The surface covered by the nanobody in this study combined arginine-bearing helices with neighboring loops that mixed polar and hydrophobic side chains. It belonged to a putative gamma-glutamylcyclotransferase from an unclassified member of the Rhodospirillales. All structures and binding effects described here were computed, and none was measured.

The target sequence, possibly one domain of the protein, was: MDLFVYGTLMDEDVLRRVIGRPVPSAQIGVAFVDGYRRVYVKDTYFPILVAAEGGQVEGRLITGLGAEAVERLTRFEGRQFQLKRLPVRLARGRTAEVECFMPVMGITATDKEWHPDQWRRRHKRAFLSRLYI

The starting nanobody was: QVQLVESGGGSVQPGESLRLSCQASGRSVDLLSMAWYRQAPGKQRELVARISTFGIKSYGDSAWGRFTISRDNTRNTVYLQMTSLNVEDTAVYYCNGEGYSLDDPGDFEEYWGRGTQVTVSS

Predicted complex (target, then binder):
Amino acid sequence: MDLFVYGTLMDEDVLRRVIGRPVPSAQIGVAFVDGYRRVYVKDTYFPILVAAEGGQVEGRLITGLGAEAVERLTRFEGRQFQLKRLPVRLARGRTAEVECFMPVMGITATDKEWHPDQWRRRHKRAFLSRLYI
Amino acid sequence: QVQLVESGGGSVQPGESLRLSCQASGRSVDLLSMAWYRQAPGKQRELVARISTFGIKSYGDSAWGRFTISRDNTRNTVYLQMTSLNVEDTAVYYCNGEGYSLDDPGDFEEYWGRGTQVTVSS
Repeated sequence: MDLFVYGTLMDEDVLRRVIGRPVPSAQIGVAFVDGYRRVYVKDTYFPILVAAEGGQVEGRLITGLGAEAVERLTRFEGRQFQLKRLPVRLARGRTAEVECFMPVMGITATDKEWHPDQWRRRHKRAFLSRLYI
Repeated sequence: QVQLVESGGGSVQPGESLRLSCQASGRSVDLLSMAWYRQAPGKQRELVARISTFGIKSYGDSAWGRFTISRDNTRNTVYLQMTSLNVEDTAVYYCNGEGYSLDDPGDFEEYWGRGTQVTVSS
């Protein structure tokens, strides 16, 4: 399975902890989704994608995920999210439809843009200390 | 043993508000994905609201904009604040919790309360 990630799973330490093993760098690439913005979920430090004409979000494409990795990722995301197919732009101008965890319930988004580097500096350590998979 | 006990149900008139409480014991609510479900007579049980272990709140279509789920870790309690109630909100409301077993790693456990009745009538 090929998976687009746009939030905390972009961080290598988070990804390794959730999957239970390192993901080889050859399986991870830069990808973009168009028509979205990445914003904070209300009262949390986590992001969500919201529709936004002309918007673009940089994330990562993780390729070659096996069934055990997918099960762990599904448990990490929880019942509020399900895999949905999403068009993404890849390197060298290529596009593909890939899986992405998207909300299946109403989640209140803010208008505050979420940035991976800010999350890593401010929240990653505390998040990892509470992450038990 | 994890136990969930709902309270705060009752009879109210349309347009009124009600707050449900779910007191947990045996495990901290901030280590569980906590939810409220409801079941009206003759209908399937439906998800009303959920708060994840990471604090992400989400709502079913019937609750969107009117209900708020919250968690108080010091009281080990989850709440459902319901506003603008209407007769279609009449149901038994159930507290739900889920998470990994502390005793058997790999086991995913689900816990249910007995429910509390909410009745909205003029």

Residues are numbered sequentially along each chain, without an antibody numbering scheme. At the outset, the binder's CDR2 lay against target V41, F46, F76, Q80, F127 and the loop from M105 to I107, while CDR3 met target R75 and R79. A script chose the edits, and each variant was compared with the incumbent, the best design up to that point.

The opening round made E98I in CDR3, and in simulations the variant was predicted to bind far less favorably than the incumbent. Binder E98 had rested against target R79 and formed a salt bridge with it. Isoleucine has no charge to offer an arginine, a likely source of the loss, although the variant gave no reliable pose in which to check this.

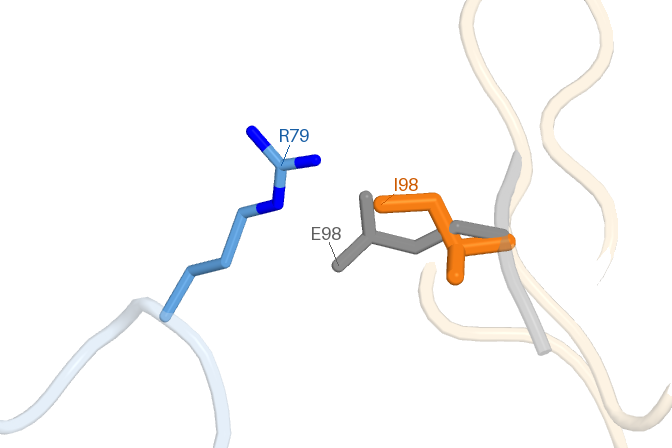
E98I overlaid on the earlier pose beside target R79, with the old side chain gray, the new one orange and the target blue. These views use one predicted model apiece and draw its polar contacts as dashes; only those that persist from model to model count as bonds in the text.

Round two paired D30K in CDR1 with S52L in CDR2, and predicted binding dropped steeply. Binder D30 had only grazed target R130, and binder S52 target Q80. Lysine may have brought positive charge too near an arginine, or leucine may have lacked room, but the complex was uncertain and neither edit was tested alone.

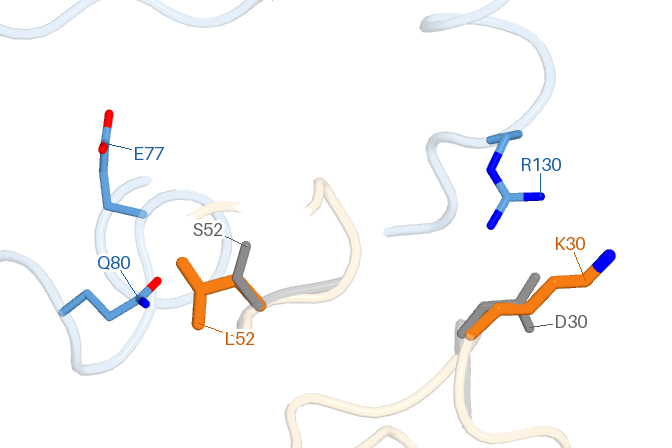
S52L and D30K overlaid on the earlier pose, with target E77, Q80 and R130.

K57L, in CDR2, rendered the modelled binder much less sticky toward the target. The lysine had brushed target D43, Q80 and G106 through T108. Its charge may have been useful near the aspartate, but such faint contacts did not explain so large a loss, and the leucine variant could not be placed with confidence.

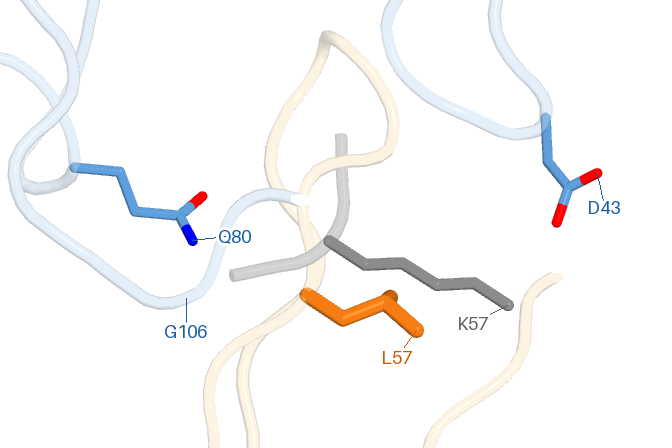
K57L with target D43, Q80 and G106.

According to the prediction, the E98Y variant bound far worse than the incumbent. Tyrosine can stack against an arginine and form hydrogen bonds, yet it cannot reproduce the glutamate's salt bridge to target R79. No dependable pose emerged. Together with E98I, this suggested that the position needed its negative charge.

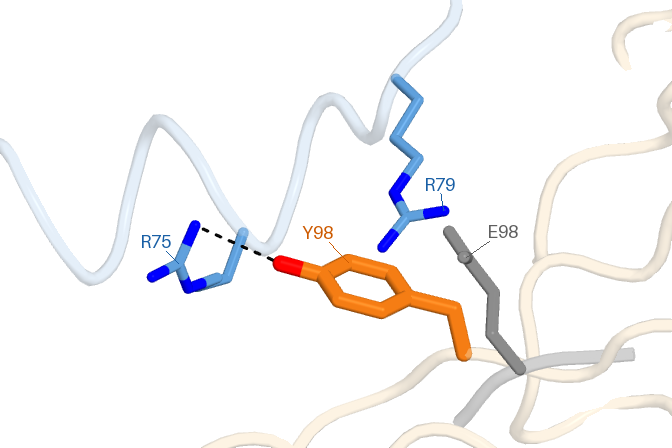
E98Y with target R75 and R79.

Round five combined G55K in CDR2 with E110Q in CDR3, and computed binding was severely impaired. Binder G55 had lightly touched target T44, while binder E110 had formed a salt bridge with target R79. The variant added bulk at one site and removed an acid at the other. Either could have done the damage, and the resulting pose was unreliable.

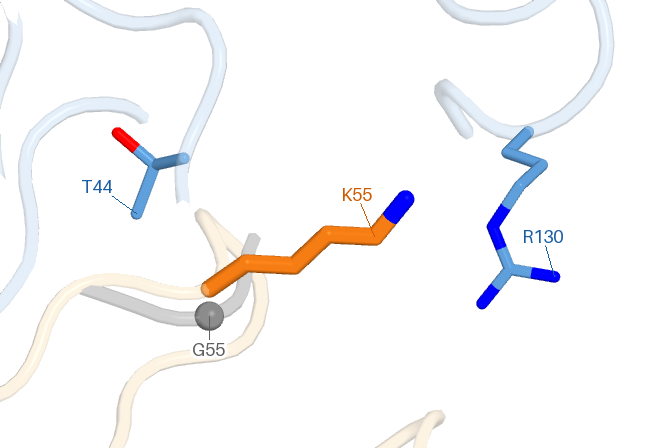
G55K overlaid on the earlier pose, with target T44 and R130.

With S58N in CDR2, the simulated complex was far less favorable than the incumbent's. The serine had hydrogen-bonded to target Q80 while fitting against Q80, M105 and I107. Asparagine is also polar, but its longer side chain may have been hard to accommodate there. Its own contacts could not be established.

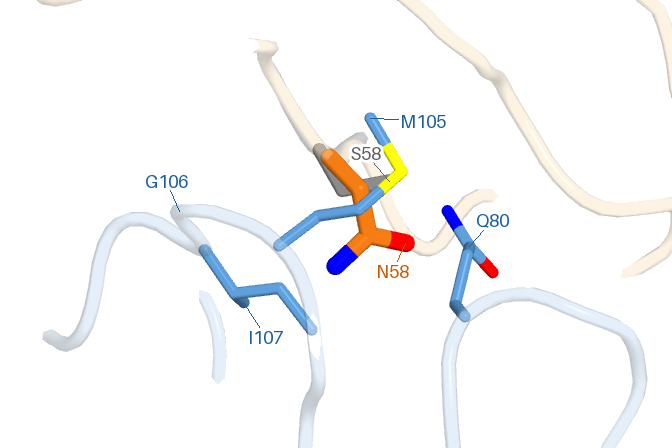
S58N overlaid on the earlier pose, with target Q80, M105, G106 and I107.

G55A came next, and binding fell sharply in the model, leaving no trustworthy pose. The glycine's marginal contact with target T44 offered little explanation. Glycine permits backbone angles that other residues resist, so even a methyl group may have strained or crowded CDR2. The same reasoning would fit the earlier lysine.

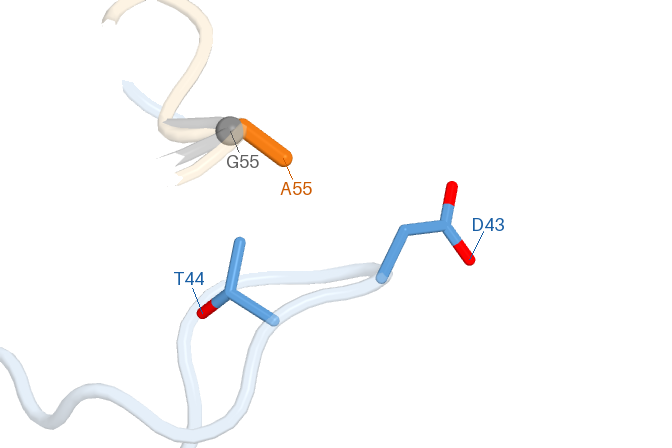
G55A overlaid on the earlier pose, with target D43 and T44.

Y59P, also in CDR2, was predicted to leave the binder far less adhesive. Binder Y59 had made a main-chain hydrogen bond with the backbone of target G106. Proline lacks an amide hydrogen and restricts the chain's shape, either of which could have disrupted that pairing, though the variant's placement remained in doubt.

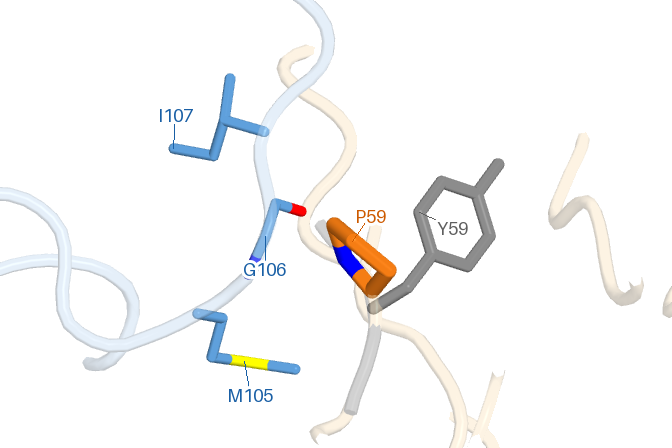
Y59P overlaid on the earlier pose, with target M105, G106 and I107.

Round nine joined K57Y to G106E in the binder's CDR3, and the prediction put the variant far below the incumbent. As with K57L, a positive charge near target D43 was removed. Binder G106 had no lasting target contact, but replacing it could have stiffened its loop. No convincing pose was found, and the two effects could not be separated.

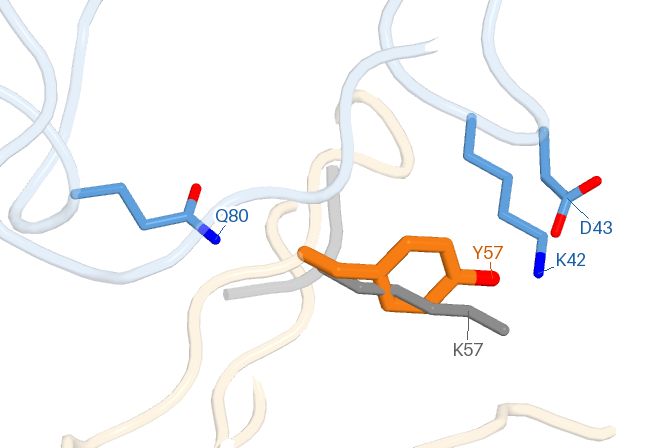
K57Y overlaid on the earlier pose, with target K42, D43 and Q80.

Under S58T, predicted binding was greatly weakened. Threonine retained the hydroxyl that serine had offered to target Q80 and added only a methyl group, yet the complex became uncertain. Read alongside S58N, this pointed to a tight space beside target M105 and I107.

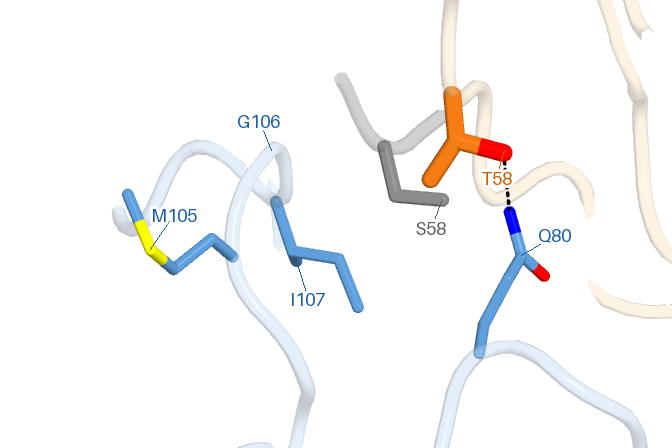
S58T with target Q80, M105, G106 and I107.

In simulations, the CDR3 variant F108W was predicted to bind more favorably than the incumbent. The phenylalanine had made no persistent target contact, whereas the tryptophan lay against target R75. A broad indole ring suits arginine's flat, positively charged end, which probably contributed. Binder G106 also gained a backbone hydrogen bond to R75, while framework W64 lost contact with target T108. This variant became the incumbent.

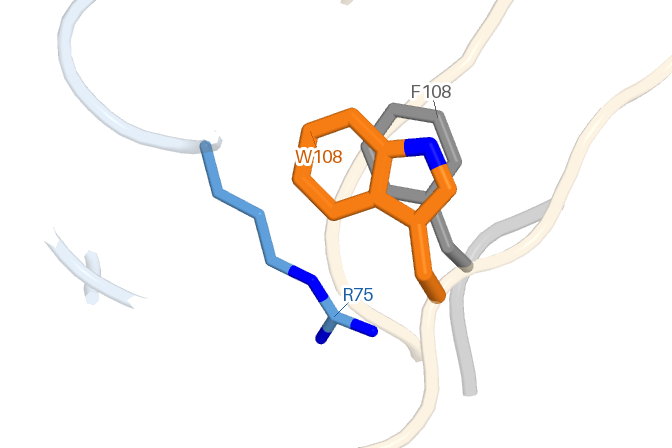
F108W with target R75.

Round twelve brought T53R in CDR2 together with L102E in CDR3, and modelled binding rose greatly. Neither original residue had engaged the target steadily. The long arginine reached the backbone of target Y132 and hydrogen-bonded to it, while binder E102 stayed without a regular partner. The new bond was the visible change, but the glutamate could have acted through overall charge or loop shape. Both edits were carried forward, their shares unresolved.

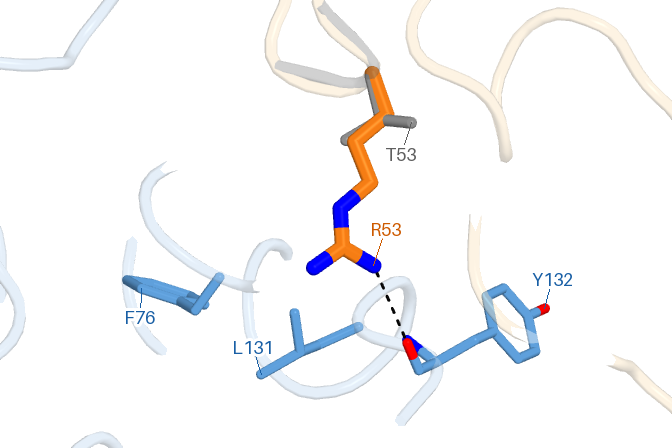
T53R with target F76, L131 and Y132.

L31I, in CDR1, left the binder about as sticky as before in the calculations. Leucine had skimmed target Y132, and isoleucine settled against it more fully. The two hydrophobic isomers apparently served this spot equally well, so the closer contact brought no clear gain and the incumbent kept its leucine.

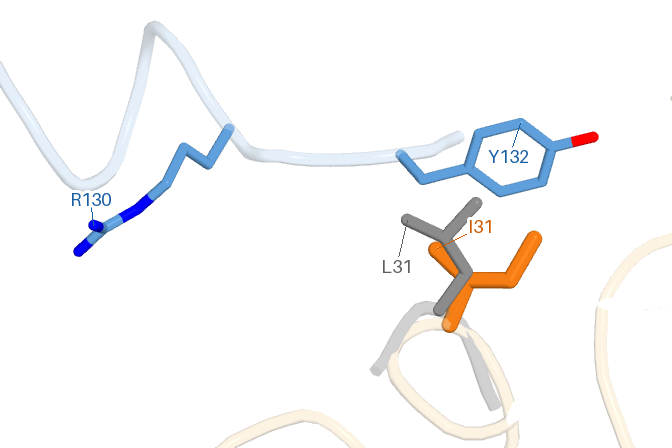
L31I with target R130 and Y132.

The R50L variant, edited in CDR2, was predicted to bind better than the incumbent. Binder R50 had leaned on target R79 and Q80 and made a backbone hydrogen bond with Q80, but it also held positive charge close to R79. Leucine removed that conflict and nestled against target R79 and M105. Binder S33 and Y37 gained hydrogen bonds to R79, while binder I56 lost its hold on target Q80 and F81. Better surroundings for R79 and the added hydrophobic contact plausibly outweighed those losses, and the edit was kept.

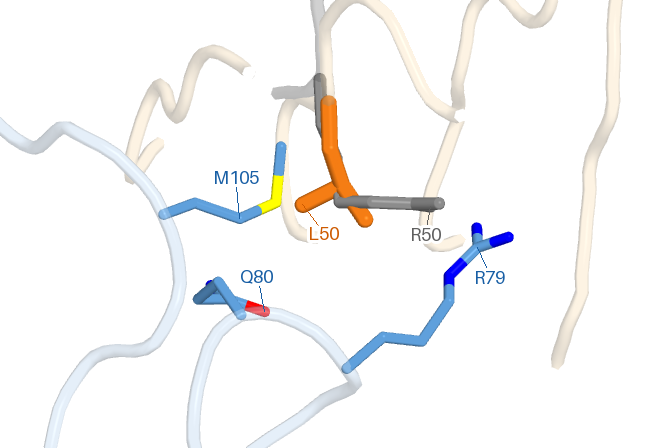
R50L with target R79, Q80 and M105.

Round fifteen coupled S58H with N96E in CDR3, and computed binding suffered badly. Binder E96 turned a hydrogen bond with target R79 into a salt bridge. The histidine hydrogen-bonded to target Q80 and touched V104, G106 and I107, and binder L50, S52 and I56 also gained contacts with Q80. However, binder positions 47, 50 and 58 all lost target M105, and binder W64 lost I107. Crowding at position 58 would fit the earlier rounds, though N96E could not be judged separately.

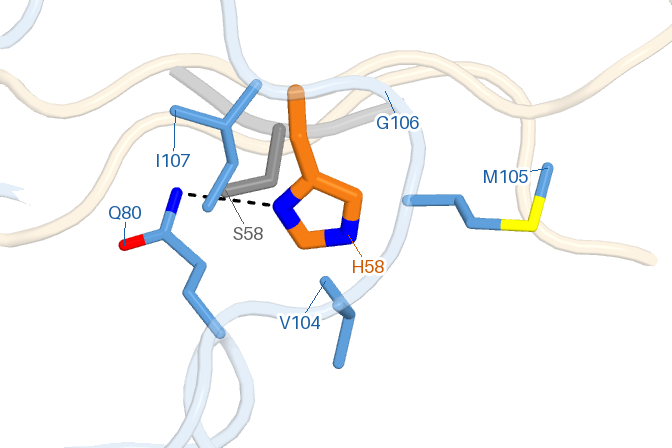
S58H with target Q80, V104, M105, G106 and I107.

With S58L alone, the simulations predicted far less favorable binding. The incumbent's serine sat against target Q80 and M105, whereas leucine contacted Q80, V104 and I107. Binder L50 and I56 gained contacts with Q80, but L47 and L50 again parted from M105. This suggested that extra bulk at position 58, whatever its polarity, disturbed the packing around the methionine.

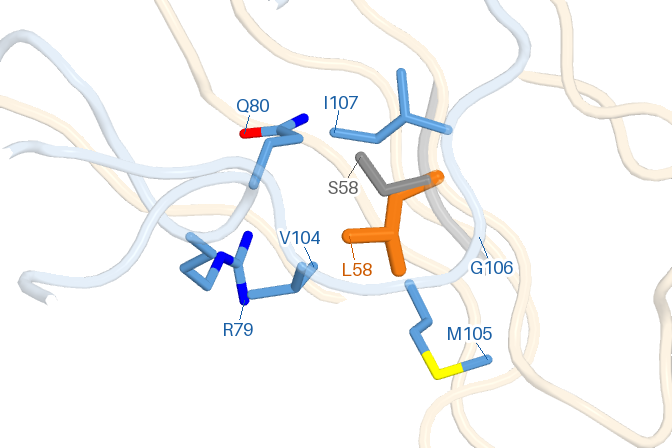
S58L with target R79, Q80, V104, M105, G106 and I107.

Round seventeen tried the reversion L50R along with K57R, and binding declined in the model. Binder R57 formed a salt bridge with target D43, and binder I56 recovered its contacts with target Q80 and F81. Yet R50 gave up target M105 and again placed like charge beside R79, which lost its hydrogen bonds from binder S33 and Y37. The reversion was the likelier cause, given round fourteen, and the value of K57R alone stayed unknown.

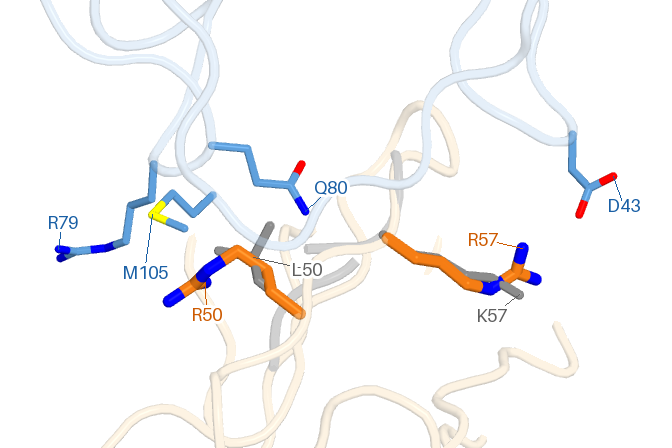
L50R and K57R with target D43, R79, Q80 and M105.

L50S made the binder less sticky in the prediction. Serine still touched target R79 and added a hydrogen bond to Q80, and binder I56 regained target Q80 and F81. It did not reach target M105, however, and binder L47 and S58 lost that residue too. Leucine therefore seemed to contribute hydrophobic packing as well as freedom from charge repulsion.

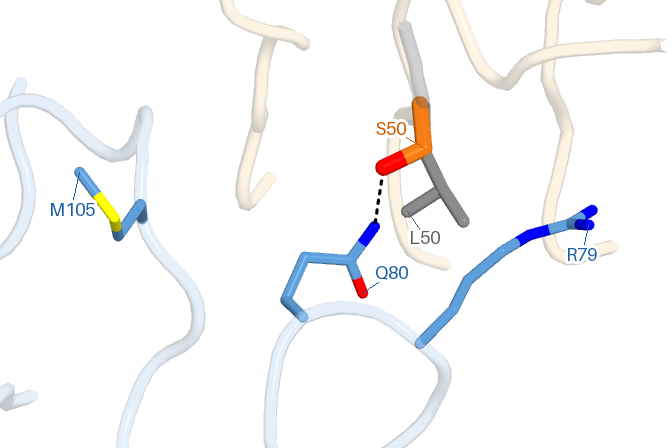
L50S with target R79, Q80 and M105.

The best design overall was the incumbent from round fourteen, carrying R50L, T53R, L102E and F108W. It was predicted to bind far better than the starting nanobody, and its interface was modelled with confidence.

Its sequence was: QVQLVESGGGSVQPGESLRLSCQASGRSVDLLSMAWYRQAPGKQRELVALISRFGIKSYGDSAWGRFTISRDNTRNTVYLQMTSLNVEDTAVYYCNGEGYSEDDPGDWEEYWGRGTQVTVSS

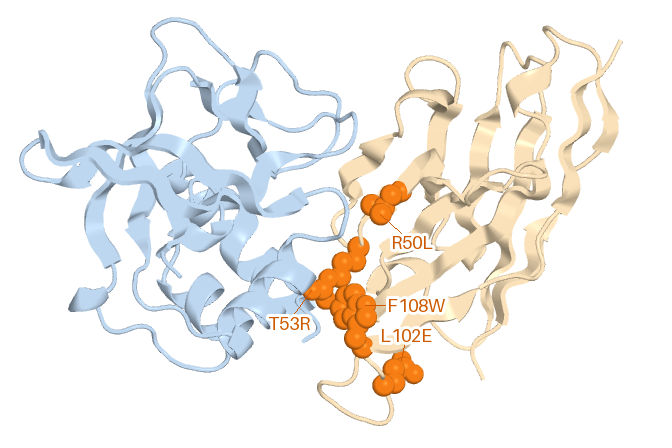
The whole final complex, with the target pale blue, the binder pale orange and the side chains that differ from the start as orange spheres.

Taken together, the predictions favored a binder that surrounded target R79 with complementary groups: an acid at position 98 and hydrogen-bonding partners at S33, Y37 and N96. Target M105 was best served by leucines at binder positions 47 and 50 and a small serine at 58. Target R75 suited aromatic rings, with tryptophan at 108 joining Y100. Arginine at 53, which reached the backbone of target Y132, was favored as a pair with glutamate at 102.

Binder F54, lying against target F46, F76, F127 and L131, supplied further hydrophobic contact, as did I56 and W64 near target I107, though none was varied. Position 31 accepted leucine or isoleucine. The predictions argued against positive charge or a small polar residue at 50, enlargement of G55 or S58, proline at 59, leucine at 57 and loss of the acid at 98. New hydrogen bonds and salt bridges did not rescue variants that gave up the packing on target M105.